Side-chain substitutions in a nanobody against a YdhG-like protein

The starting design was a nanobody (VHH) directed at a YdhG-like domain-containing protein. All structures and outcomes described here were computed, and none was tested in the laboratory.

Target sequence: MATEPGDADVEAYVAAVEHPVRRRDAQRLLDLMGRISDERPRMWGSSIVGFGQYHYRYPSGREGDGPTASFSPRKAAITVYLPDGVGPHADELARLGAHTTGKGCLYLKDLDAVDLRVLEGIVRSSYETVTDGVFGSRAEG

Starting nanobody: QVQLQESGGGLVQPGGSLRLSCAASGSGVIIYTFGWYRQPPGKQREWVATISKRGRIHYADSVKGRFAISRDNAKNTVYLQMNDLKPEDTAVYYCNAFMKGRFSWGQGTQVTVSS

Computed backbone of the complex, before any changes:
Amino acid sequence: MATEPGDADVEAYVAAVEHPVRRRDAQRLLDLMGRISDERPRMWGSSIVGFGQYHYRYPSGREGDGPTASFSPRKAAITVYLPDGVGPHADELARLGAHTTGKGCLYLKDLDAVDLRVLEGIVRSSYETVTDGVFGSRAEG
Amino acid sequence: QVQLQESGGGLVQPGGSLRLSCAASGSGVIIYTFGWYRQPPGKQREWVATISKRGRIHYADSVKGRFAISRDNAKNTVYLQMNDLKPEDTAVYYCNAFMKGRFSWGQGTQVTVSS
Repeated sequence: MATEPGDADVEAYVAAVEHPVRRRDAQRLLDLMGRISDERPRMWGSSIVGFGQYHYRYPSGREGDGPTASFSPRKAAITVYLPDGVGPHADELARLGAHTTGKGCLYLKDLDAVDLRVLEGIVRSSYETVTDGVFGSRAEG
Repeated sequence: QVQLQESGGGLVQPGGSLRLSCAASGSGVIIYTFGWYRQPPGKQREWVATISKRGRIHYADSVKGRFAISRDNAKNTVYLQMNDLKPEDTAVYYCNAFMKGRFSWGQGTQVTVSS
């Protein structure tokens, strides 16, 4: 949550992803999120590749920074983070193809199994919402 | 494929200035983001500055106020104006282009700041 962006080599990190489908899909998300954000990718912690930066404040008074768009290649799936939550994207998720969701997260096992135009729309909509200064929308935990 | 060629490196005294250039060439090249990185002697390569296609600029804290990045989209060229140079700025400086999720690197140009 209070993770700072770092200077670790994103290219080296993505190249070192062992799972070939995760590695291929990380490359695709680098392109997709780069186009959406007009930002360079940065590592957030050890495993999150992020684009842009936003400040959040919860009603509790907790605050911090996070990447505006981001993903993390994990062993079982690639995680796409949605700081505005999954609820706003329910209609698009119904048309996306194979996926599961968590709190503020979209899990994708294979981008060949989803409609990439729908995915781009979801990520772009989330990016724009977060960039427009949606206050307190990020789900805790 | 994108080819990147840096120029403008050299030996300079502390407090001096240098301007680095990096020209991108290749058929149909549209560079999304240019960057400058550097590798000081015996250290890992570190990020210095980036400039996006639309002109959004970011700098590493260590160079803010001393370095200025710019680009000329008509020439597919990125520049790094380095002022008030210090011995710790000594490094091989690399040009980087990010496009379509891929990174391209130049071969590097040596900058040495020494009295």

Residues are numbered sequentially along each chain, without an antibody numbering scheme. The nanobody sat across a target loop, Asp38 to Pro41, and the neighbouring helices. In CDR2, Ser52 and Arg54 met the target's Asp38, while Arg56 and His58 met Glu39. Thr50 and framework Trp47 lay against the target's Arg40, and CDR1 Tyr32 against Gly34 and Arg35. CDR3 reached the target's Glu11, Gln27, Leu30 and Pro41, with framework Trp105 also hydrogen-bonding to Glu11. Substitutions below are always in the binder, and each mutant was built from and compared with the running best, initially this design.

1. The CDR2 substitution p.Ser52Glu was predicted to impair binding greatly. Serine had packed against the target's Asp38 and hydrogen-bonded to it, whereas the mutant could not be placed on the target with confidence. A longer side chain probably fitted poorly here, and its negative charge may also have been repelled by Asp38 and Glu39.

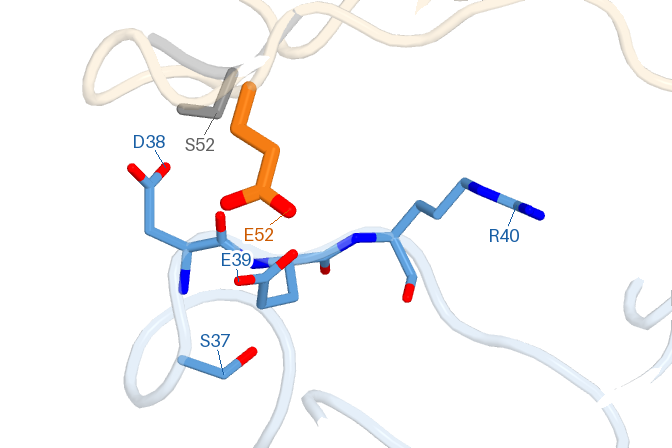
Close-up of p.Ser52Glu laid onto the earlier pose, with the old side chain in gray, the new one in orange and target residues Ser37 to Arg40 in blue. Dashes in these pictures mark polar contacts in a single prediction; only those that persist from model to model count as bonds in the text.

2. At the same position, p.Ser52Phe brought a large predicted impairment of binding. Again no reliable pose emerged. Phenylalanine is uncharged, so repulsion could not account for both results. More likely, its ring was too bulky for the space beside the target's Asp38, and it had no hydroxyl to keep serine's hydrogen bond.

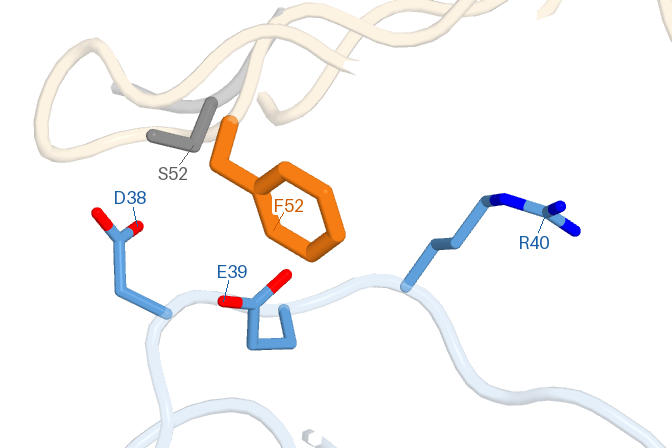
The p.Ser52Phe mutant laid onto the earlier pose, beside the target's Asp38, Glu39 and Arg40.

3. One residue along in CDR2, p.Lys53Arg was predicted to improve binding, and this mutant became the running best. Lysine had only grazed the target's Asp38, but with arginine there was a backbone hydrogen bond to it. Both residues are positive, so the gain may have come from arginine's broad guanidinium group helping CDR2 settle against the acidic loop.

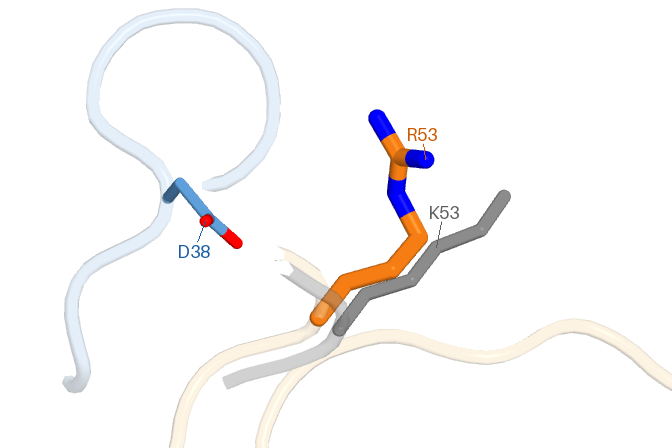
The p.Lys53Arg substitution next to the target's Asp38.

4. With p.Thr33Ile in CDR1, binding was predicted to improve greatly, and the substitution was carried forward alongside Arg53. Threonine had scarcely reached the target's Asp38, Glu39 and Arg40, whereas isoleucine packed against the last two. Even charged residues have nonpolar stems, and the larger aliphatic side chain plausibly filled a gap against them. Elsewhere, the binder's Lys100 gained a backbone hydrogen bond to the target's Asp31. Ser52 packing and an Arg54 backbone hydrogen bond, both with the target's Asp38, were lost, as was Phe98 packing on the target's Phe51.

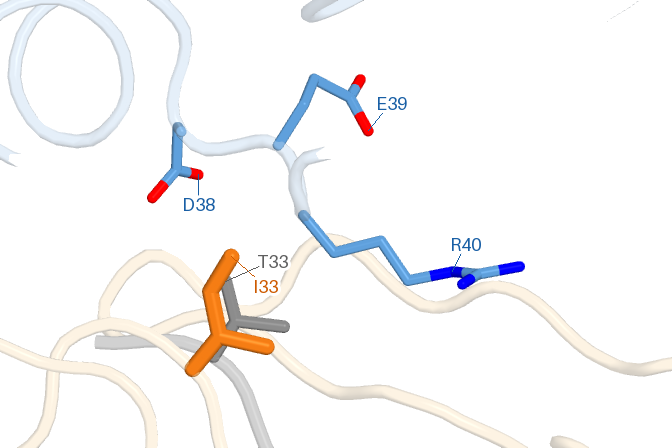
The p.Thr33Ile substitution with target residues Asp38, Glu39 and Arg40.

5. The combination p.Thr50Ala/p.Ser52Phe/p.Arg53Gly/p.Arg102Phe, spanning CDR2 and CDR3, was predicted to impair binding severely and gave no dependable pose. Thr50 had rested on the target's Arg40 and Ser52 had hydrogen-bonded to Asp38, while both arginines had made only marginal contact. Phe52 alone had been very damaging in an earlier background and may have sufficed here, so little could be learned about the other substitutions.

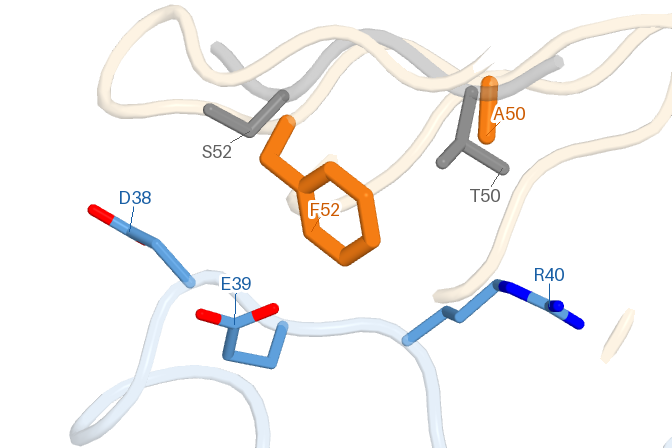
The p.Ser52Phe and p.Thr50Ala substitutions near the target's Asp38, Glu39 and Arg40.

6. For p.Tyr32Ile/p.Ile33Pro/p.Arg54Phe/p.Arg56Asn, in CDR1 and CDR2, the prediction was strongly impaired binding. The mutant's position on the target was uncertain. In the running best, Tyr32 had hydrogen-bonded to the target's Asp31 and packed on Arg35, and Ile33 had lain against Glu39 and Arg40. Arg54 had rested on the target's Asp38, and Arg56 had formed salt bridges with Asp38 and Glu39. Removing positive charge and reshaping CDR1 could both have mattered, but this mutant could not separate them.

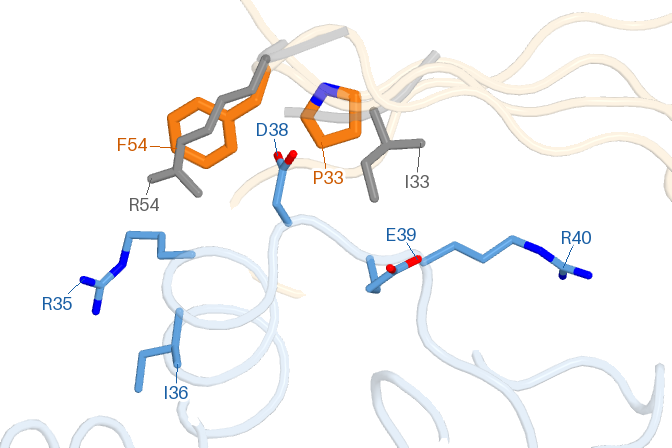
The p.Ile33Pro and p.Arg54Phe substitutions laid onto the earlier pose, with target residues Arg35 to Arg40.

7. Changing CDR2 and CDR3 together through p.Arg54Lys/p.Arg56Gln/p.Arg102His/p.Phe103Trp was predicted to impair binding greatly, and no credible pose was found. Lys54 kept a positive charge, but neutral Gln56 could not reproduce arginine's salt bridges to the target's Asp38 and Glu39. Trp103 put a larger ring where phenylalanine had packed on the target's Glu11 and Pro41, while Arg102 had only brushed Gln27. No single substitution could be held responsible.

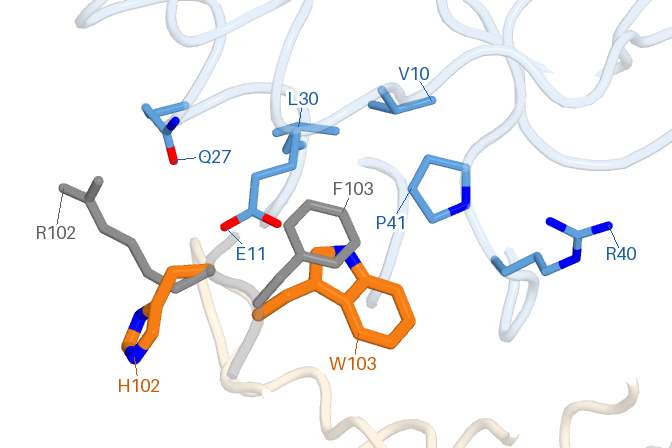
The p.Phe103Trp and p.Arg102His substitutions laid onto the earlier pose, near target residues including Glu11, Gln27 and Pro41.

8. In CDR3, p.Met99Gly was predicted to impair binding. Neither methionine nor glycine touched the target consistently, so the effect was presumably indirect. The neighbouring Lys100 lost its backbone hydrogen bond to the target's Asp31, while Phe103 gained packing on the target's Val10. Glycine allows more backbone freedom and may have loosened a loop that methionine had helped to shape.

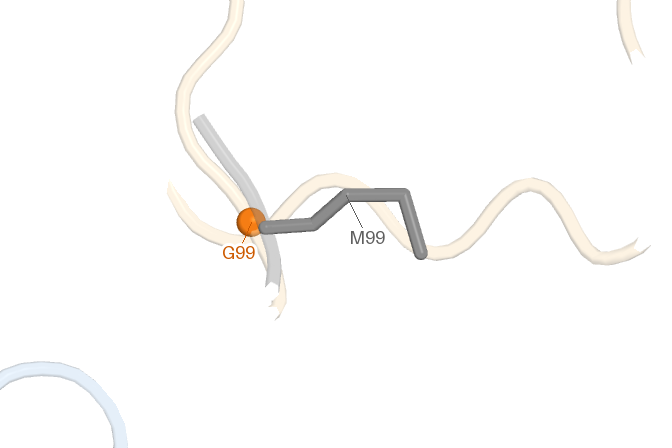
Close-up of p.Met99Gly, with no target residue near enough to be drawn.

9. The mutant p.Gly28Ser/p.Ile57Leu/p.His58Thr/p.Lys100Gly, altered in every CDR, was predicted to improve binding and became the running best with all four substitutions. Positions 28 and 57 had no lasting target contact before or after. Thr58 gave up histidine's hydrogen bond and packing with the target's Glu39, and Gly100 only skimmed Asp31, losing the backbone hydrogen bond. Tyr32 lost its hold on the target's Asp31 and Arg35. Meanwhile, Ile33 shifted its packing from the target's Arg40 to Asp38, and Arg53 gained hydrogen bonds to the backbone of Gly34 and Arg35. This reseating may have outweighed the losses, although no one substitution could be credited.

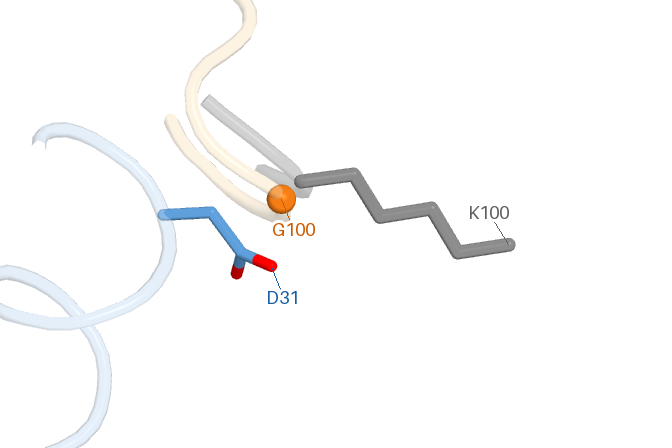
The p.Lys100Gly substitution beside the target's Asp31.

10. On its own, p.Arg54Lys in CDR2 left predicted binding essentially unchanged, and the running best kept arginine. Both residues made a backbone hydrogen bond to the target's Asp38, and the neighbouring Arg53 picked up packing on the target's Arg35. With that bond and the positive charge preserved, the exact shape of the side chain seemed to matter little.

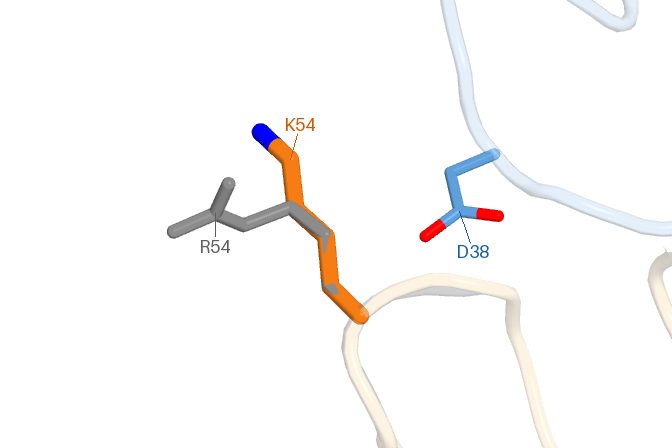
The p.Arg54Lys substitution with the target's Asp38.

11. A large impairment of binding was predicted for p.Ile33Pro in CDR1. Isoleucine had packed on the target's Asp38 and Glu39, but the proline mutant had no trustworthy pose. Proline reaches less far, restricts the backbone and lacks an amide hydrogen, so it probably disturbed both packing and local structure. It may therefore have contributed to the result for mutant 6.

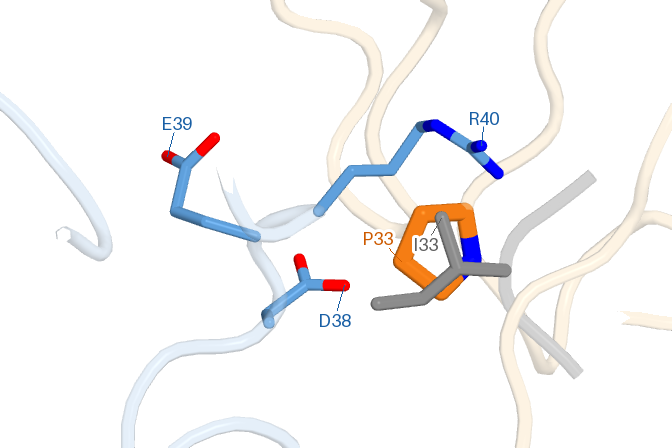
The p.Ile33Pro substitution facing the target's Asp38, Glu39 and Arg40.

12. Back in CDR2, p.Ser52Gln was predicted to impair binding sharply. Where serine had hydrogen-bonded to the target's Asp38, glutamine packed on that residue and hydrogen-bonded to its backbone and to Glu39. However, the binder's Arg56 lost its own hydrogen bond to the Asp38 backbone. The longer side chain may have crowded a closely fitted site, at a cost its new contacts could not repay.

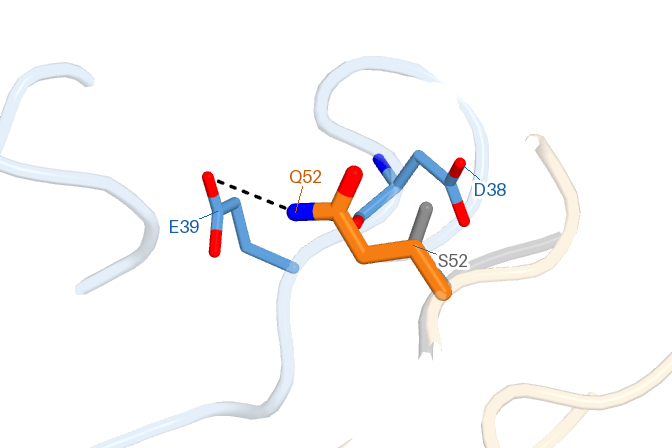
The p.Ser52Gln substitution beside the target's Asp38 and Glu39.

13. The CDR3 substitution p.Phe103Ser made no appreciable difference to predicted binding and was not carried forward. Phenylalanine's packing on the target's Glu11 and Pro41 gave way to backbone and side-chain hydrogen bonds with Glu11. The binder's Trp105 lost its hydrogen bond to that glutamate, and Phe98 lost contact with the target's Phe51. The new polar contacts apparently offset these losses.

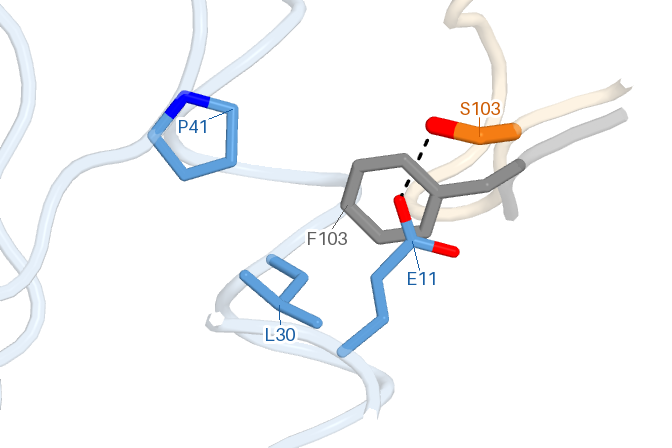
The p.Phe103Ser substitution with target residues Glu11, Leu30 and Pro41.

14. Adding a hydroxyl to CDR3 through p.Phe98Tyr was predicted to impair binding greatly. Phenylalanine had packed on the target's Pro41 and Phe51. Tyrosine kept the Pro41 contact and hydrogen-bonded to the backbone of Leu30, but no longer packed on Phe51. Accommodating a polar group in this largely nonpolar patch may have been costly. The lost Phe51 contact was unlikely to be the whole explanation, since mutant 13 had tolerated that loss.

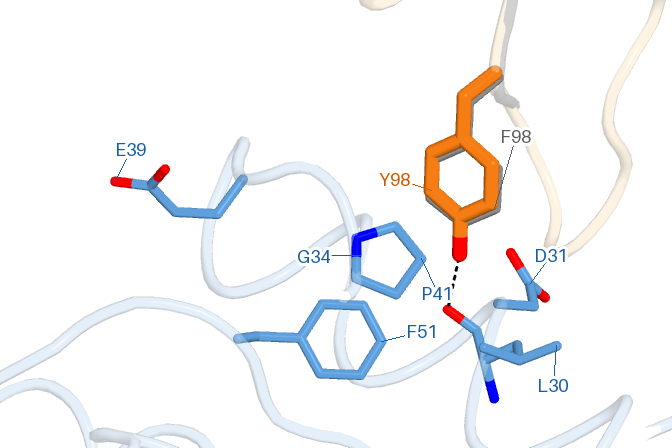
The p.Phe98Tyr substitution among target residues including Leu30, Pro41 and Phe51.

15. With p.Phe103Leu in CDR3, the prediction was severely impaired binding. Leucine still packed on the target's Glu11 but not on Pro41, and the binder's Trp105 lost its hydrogen bond to Glu11. Framework Tyr37 and Trp47 gained hydrogen bonds to the target's Arg40 and Asp7 respectively, suggesting a shifted pose. Leucine perhaps offered neither the ring's reach nor serine's compensating hydrogen bonds, though the contacts did not fully explain so large an effect.

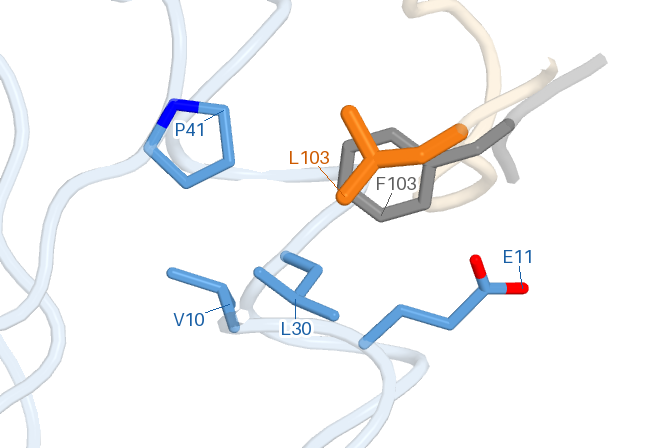
The p.Phe103Leu substitution with target residues Val10, Glu11, Leu30 and Pro41.

16. In CDR2, p.Ser52Lys was predicted to impair binding heavily. Lysine replaced serine's hydrogen bond to the target's Asp38 with packing and formed a salt bridge with Glu39. Around the target's Arg40, the binder's Trp47 lost contact while Ile33 and Tyr37 gained it. Arg56 lost its hydrogen bond to the target's Asp38 backbone, and Phe98 left the target's Phe51. Even a complementary charge was thus insufficient, pointing to size as the likely common problem at position 52.

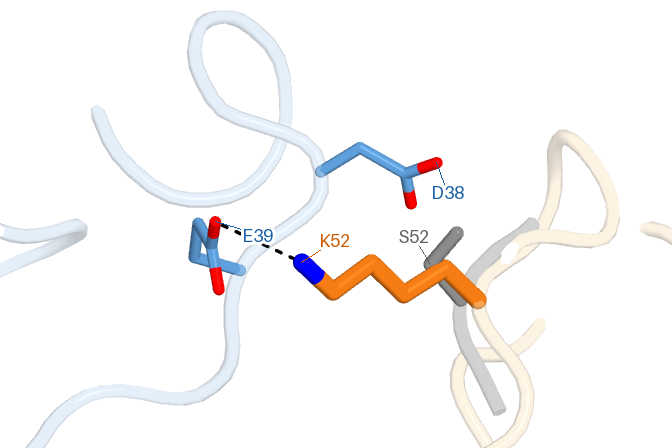
The p.Ser52Lys substitution next to the target's Asp38 and Glu39.

The best design overall was mutant 9, carrying p.Gly28Ser/p.Thr33Ile/p.Lys53Arg/p.Ile57Leu/p.His58Thr/p.Lys100Gly. It was predicted to bind far better than the starting design, with a confidently modelled interface.

Final nanobody: QVQLQESGGGLVQPGGSLRLSCAASGSSVIIYIFGWYRQPPGKQREWVATISRRGRLTYADSVKGRFAISRDNAKNTVYLQMNDLKPEDTAVYYCNAFMGGRFSWGQGTQVTVSS

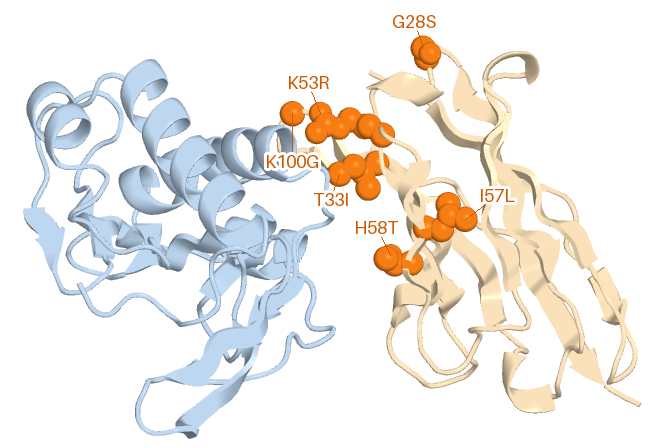
The whole final complex, with the target in pale blue, the binder in pale orange and side chains that differ from the start as orange spheres.

The predictions favored a binder closely fitted to the target's Asp38 and Glu39. That meant a small hydrogen-bonding serine at binder position 52 and an aliphatic isoleucine at 33. Around them stood positive side chains: Arg53 reaching the target's Asp38 and the backbone of Gly34 and Arg35, arginine or lysine at 54, and Arg56 pairing with Glu39, although Arg56 was never changed alone.

Beyond this centre, the predictions favored Phe98 against the target's Pro41 and Phe51, either phenylalanine or serine at 103 beside Glu11, and methionine over glycine at 99. Trp47, Gly101 and Trp105 contacted the target's Arg40, Gln27 and Glu11 respectively, but were never varied. The choices to avoid, by these predictions, were a larger side chain at 52 whatever its charge, proline at 33, tyrosine at 98 and leucine at 103.